The target is a response regulator receiver domain-containing protein from Sphingobacterium.

Target sequence: MGSTNTIKIRTVTLVDDNAILRVIFSNMIKSFPDFPLQINLFENALDALEYFENKKENLDPSSEIIFVDINMPFMTGWEMMDKLEEFGHDFLNLLNIYIISSSTSRTDREQIQDYPFIDGYILKPIDKLKLYELIRKLNNEA

Starting minibinder sequence: SAEVRELLEQIRALVEEYDRQGGKSDSLFDTIVDYMSAVLKKYGDSEEAREVAALMRDLVAKRAQ

All structures and effects described here are computed rather than measured, with each outcome resting on how a model rates the predicted interface.

## Mutant 1: Q10H/A38P/Y43H

Q10H/A38P/Y43H ranks higher than the start and becomes the working design. In the binder's first helix, His10 keeps glutamine's contacts with target Lys124 and Pro125 and adds Leu21, which binder Tyr35 gives up. In the second helix, Pro38 meets target Ile20 as well as Ile24, while loop residue His43 lacks tyrosine's steady contact with Ile20. The same nonpolar residues are thus covered by different partners, and no single edit can be credited.

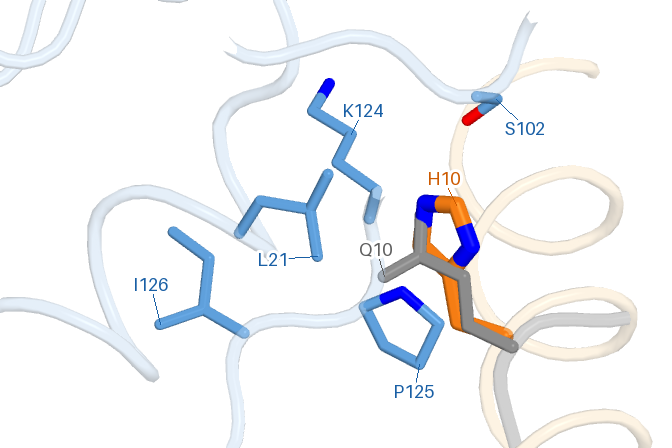
Q10H, old side chain in gray and new in orange, with target Leu21, Ser102, Lys124, Pro125 and Ile126 in blue. In every panel, a dashed line is a polar contact in that particular model; a bond that most other predictions lack is treated as absent in the text.

## Mutant 2: E3D/E6L/L14F

With E3D/E6L/L14F, predicted binding is greatly reduced, and the binder has no reliable placement. In the working design, Glu3 hydrogen-bonds to target Asn18 and Ala19, Glu6 to Asn18, and Leu14 rests on Pro125. Binder Glu6 also forms a salt bridge with target Lys124. Leucine can supply neither of its polar links, a plausible contribution to the loss.

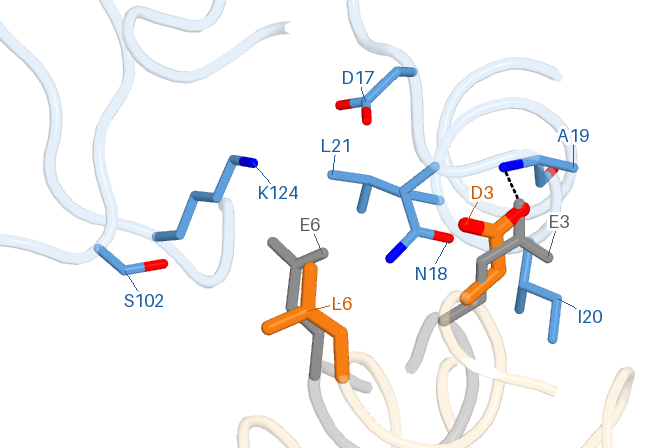
E3D and E6L near target Asn18, Ala19 and Lys124.

## Mutant 3: V4L/L14M/P38Y

V4L/L14M/P38Y ranks far lower. Before the edits, binder Val4 grazes target Ile20, Leu14 meets Pro125, and Pro38 lies against Ile20 and Ile24. Tyrosine may be too large for proline's place, but the new complex is too uncertain to show this.

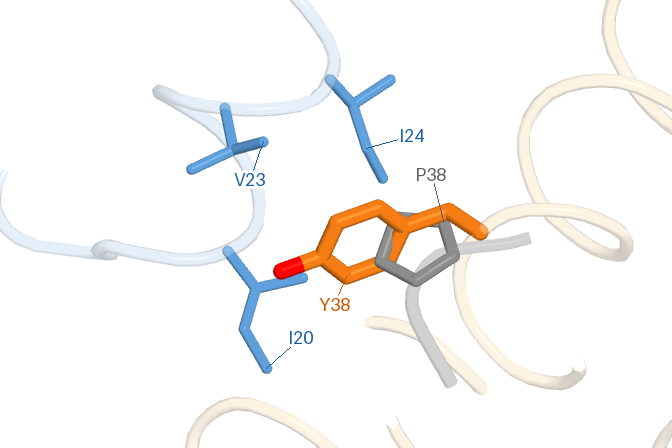
P38Y beside target Ile20, Val23 and Ile24.

## Mutant 4: H10M/A13N/D34I

Predicted binding is sharply reduced by H10M/A13N/D34I. Binder Met10 retains histidine's partners and Tyr35 regains target Leu21, but Asn13 only skims the Pro125 that alanine contacted. Binder Ile34 trades a salt bridge with target Lys128 for contact with Met28. The lost charge pair or the polar amide beside a proline ring could be responsible.

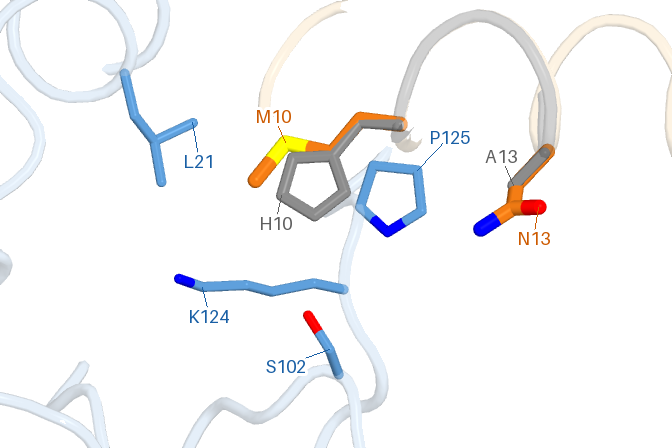
H10M and A13N with target Leu21, Lys124 and Pro125.

## Mutant 5: E3R/L14Y/K42Y

E3R/L14Y/K42Y ranks much lower and yields no dependable complex. Arginine reverses the charge of binder Glu3, which hydrogen-bonded to the backbone of target Ala19, and Tyr14 brings a bulky ring where leucine met target Pro125. Binder Lys42 had no lasting contact, so the other two edits seem likelier causes.

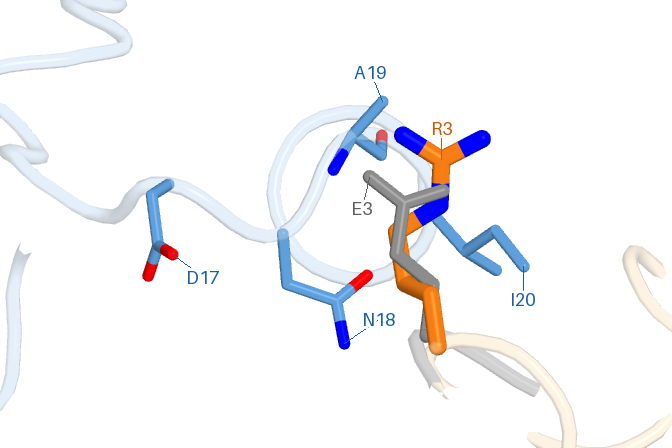
E3R, overlaid on the earlier pose, near target Asp17, Asn18, Ala19 and Ile20.

## Mutant 6: D34F

On its own, D34F ranks lower. The ring spreads over target Asn27, Met28 and Lys128 but cannot keep aspartate's salt bridge. Binder Asp30 pairs with Lys128 instead, and Pro38 gains target Val23. Here the added contacts apparently do not repay the loss of the original charge pair.

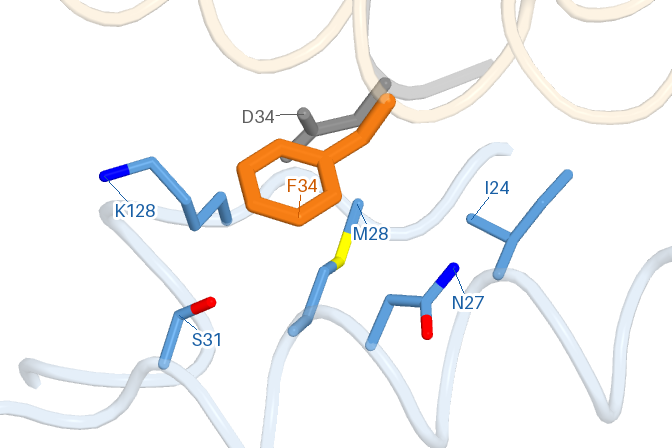
D34F among target Asn27, Met28 and Lys128.

## Mutant 7: L7G/D34E/Y35E

L7G/D34E/Y35E greatly reduces predicted binding, leaving the binder's position unresolved. Glycine removes the side chain that covered target Ile20 and Ile24. Glu35 puts charge where the binder's tyrosine lay on target Ile24, Met28 and Pro125 and hydrogen-bonded to the Ile126 backbone. These losses probably outweigh lengthening the acid at position 34, although the edits are not separated.

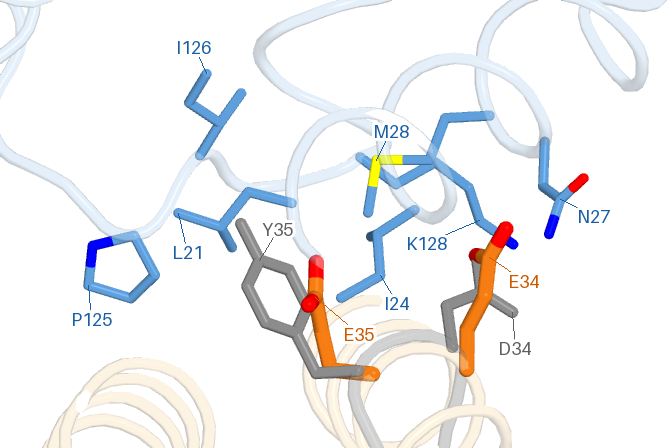
Y35E and D34E, overlaid on the earlier pose, with target Ile24, Met28, Pro125, Ile126 and Lys128.

## Mutant 8: H10E

H10E improves predicted binding and is carried into the working design. Binder Glu10 stays against target Lys124 and Pro125 but releases Leu21, which binder Tyr35 recovers, while Pro38 gains target Val23. A negative charge may suit the neighborhood of Lys124, though no salt bridge from Glu10 is modelled.

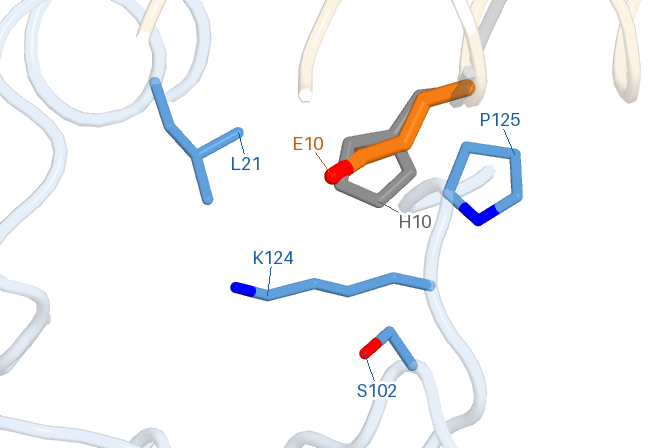
H10E beside target Leu21, Lys124 and Pro125.

## Mutant 9: S27I

S27I ranks far below the working design. Ser27, in the binder's second helix, sits against target Leu129, whereas the isoleucine variant cannot be placed with confidence. A nonpolar partner for leucine seems reasonable, but a branched side chain may not fit here.

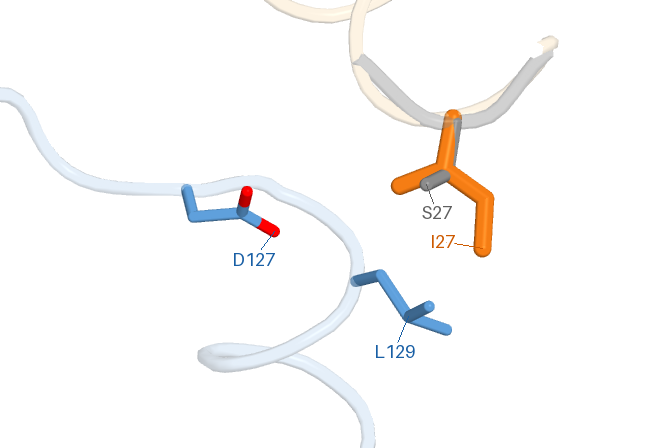
S27I, overlaid on the earlier pose, near target Asp127 and Leu129.

## Mutant 10: E3Q/L7I/E9D

Predicted binding is improved with E3Q/L7I/E9D, and all three edits enter the working design. Binder Gln3 keeps the hydrogen bonds to target Asn18 and Ala19 and adds one to the Asp17 backbone, consistent with an amide's ability to donate as well as accept. Binder Ile7 extends leucine's coverage of target Ile20 and Ile24 to Asn18 and Leu21. Position 9 makes no steady contact before or after, so the gain probably arises at position 3, position 7 or both.

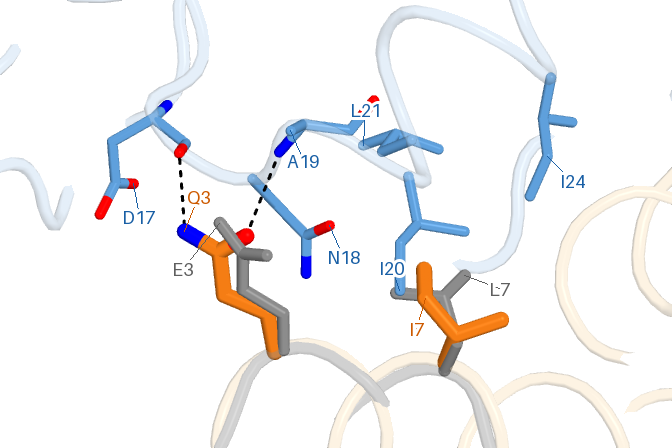
E3Q and L7I with target Asp17, Asn18, Ala19, Ile20, Leu21 and Ile24.

## Mutant 11: E10H/D30E/D34F

E10H/D30E/D34F ranks far lower, without a trustworthy bound structure. The binder loses the acid beside target Lys124 and the one paired with Lys128. Its Asp30 had no steady contact but took over the Lys128 salt bridge in mutant 6, a role the longer glutamate might fill poorly.

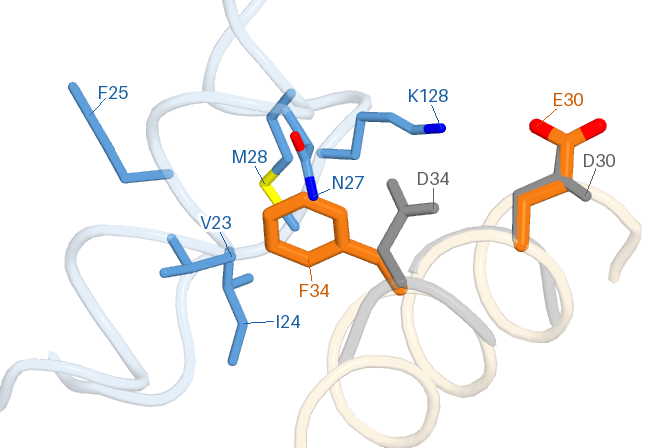
D34F and D30E, overlaid on the earlier pose, near target Asn27, Met28 and Lys128.

## Mutant 12: E10H/D34F/K41A

E10H/D34F/K41A leaves predicted binding about unchanged and is not adopted. Binder His10 still meets target Lys124 and Pro125, Phe34 covers Asn27, Met28 and Lys128, and position 41 remains without steady contact. Binder Asp30 again takes over the salt bridge, which may explain the contrast with mutant 11. The contacts do not explain why His10 and Phe34, each less favored in an earlier single edit, are tolerated here.

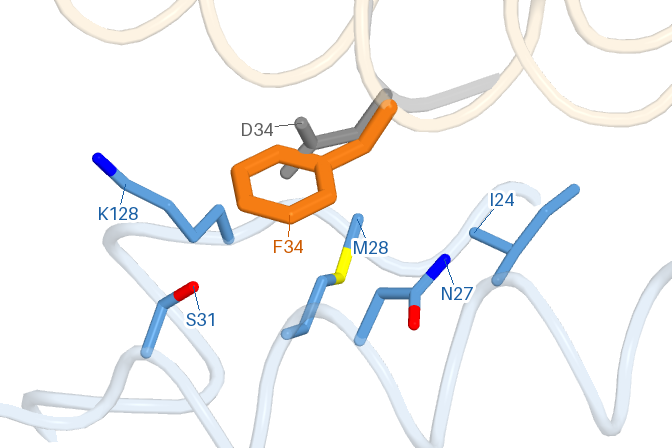
D34F with target Ile24, Asn27, Met28 and Lys128.

## Mutant 13: S27A

Predicted binding is greatly reduced by S27A. Removing only the hydroxyl costs the binder this position's contact with target Leu129. Since the larger isoleucine also fares badly, serine's polarity may matter along with its size.

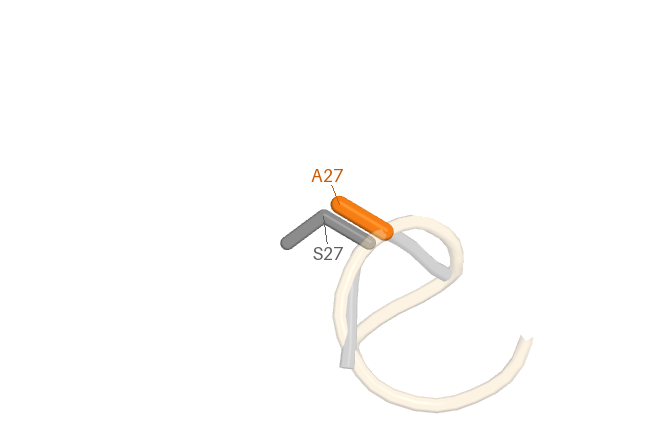
S27A, with the old binder overlaid on the new pose and no target residue near enough to draw.

## Mutant 14: E6T/T31R/H43F

E6T/T31R/H43F ranks much lower, and no convincing complex emerges. Binder Glu6 had engaged target Asn18 and Lys124, Thr31 had hydrogen-bonded to the Lys128 backbone, and His43 had by now settled against Ile20. Thr6 cannot form a salt bridge, and Arg31 brings bulk and positive charge toward a lysine. Either could contribute.

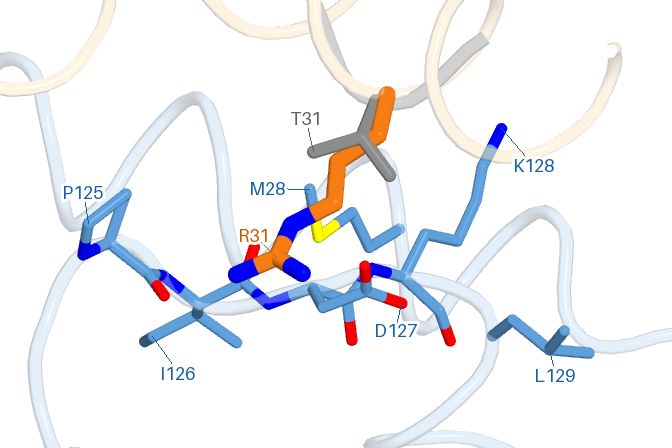
T31R, overlaid on the earlier pose, near target Asp127, Lys128 and Leu129.

## Mutant 15: V39F

V39F reduces predicted binding. In the binder's second helix, Phe39 lies against target Ile20, which valine only brushed. Binder Pro38 also gains Ile20 but loses target Val23, and His43 loses Ile20. The ring seems to win its contact by disturbing its neighbors.

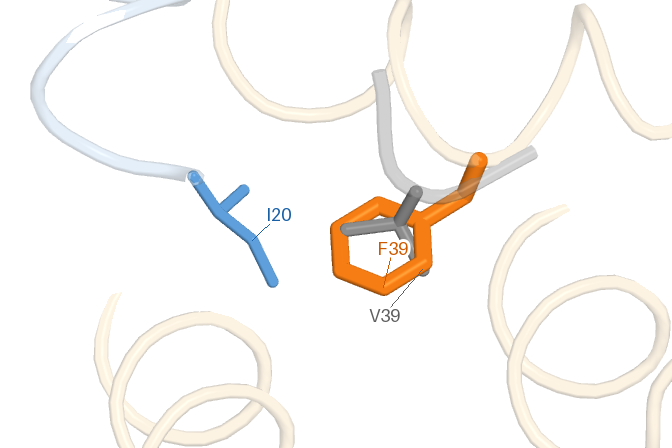
V39F beside target Ile20.

## Mutant 16: S27E

S27E ranks lower, though by less than the isoleucine and alanine variants. Binder Glu27 keeps serine's contact with target Leu129, so the contacts alone do not account for the drop. Its milder penalty would fit a preference for a polar side chain.

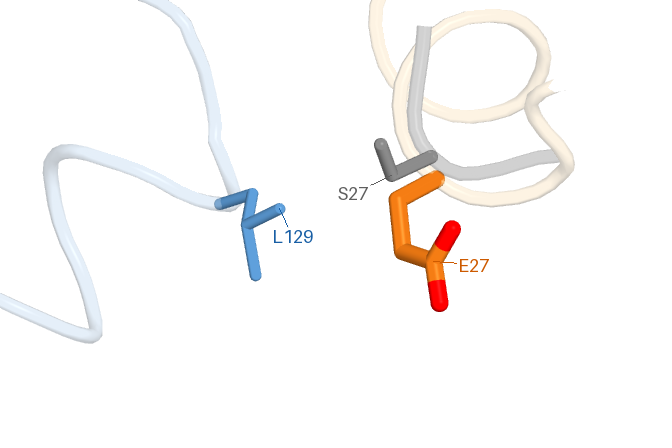
S27E beside target Leu129.

## The resulting design

The best design is mutant 10, which ranks far higher than the start and carries E3Q/L7I/E9D/Q10E/A38P/Y43H. Its interface is predicted with confidence.

Final sequence: SAQVREILDEIRALVEEYDRQGGKSDSLFDTIVDYMSPVLKKHGDSEEAREVAALMRDLVAKRAQ

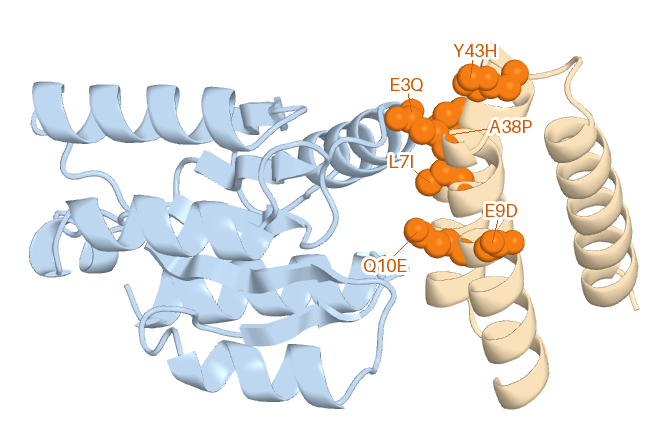
The whole final complex, target in pale blue and binder in pale orange, with side chains that differ from the start as orange spheres.

## What the target wants

On the binder's first helix, the predictions favor polar groups facing the target's loops: Gln3 for the backbone from Asp17 to Ala19, Glu6 for Asn18 and Lys124, and Glu10 beside Lys124. Among them, aliphatic Val4 and Ile7 cover the patch of target Ile20, Leu21 and Ile24, while binder Ala13 and Leu14 meet target Pro125.

On the second helix, they favor small, polar Ser27 against target Leu129, Thr31 for the Lys128 backbone and Asp34 for its charge. Binder Tyr35 spans target Leu21, Ile24, Met28 and Pro125 while hydrogen-bonding to Ile126, and compact Pro38 meets Val23 and Ile24. Single edits support Glu10, Ser27, Asp34 and Val39, whereas the other preferences are inferred from contacts and combined edits.

The predictions discourage replacing binder Ser27, giving up the salt bridges to the target's lysines, stripping nonpolar cover from positions 7 and 35, and crowding positions 38 and 39 with aromatic rings. Extra contact alone does not ensure better predicted binding.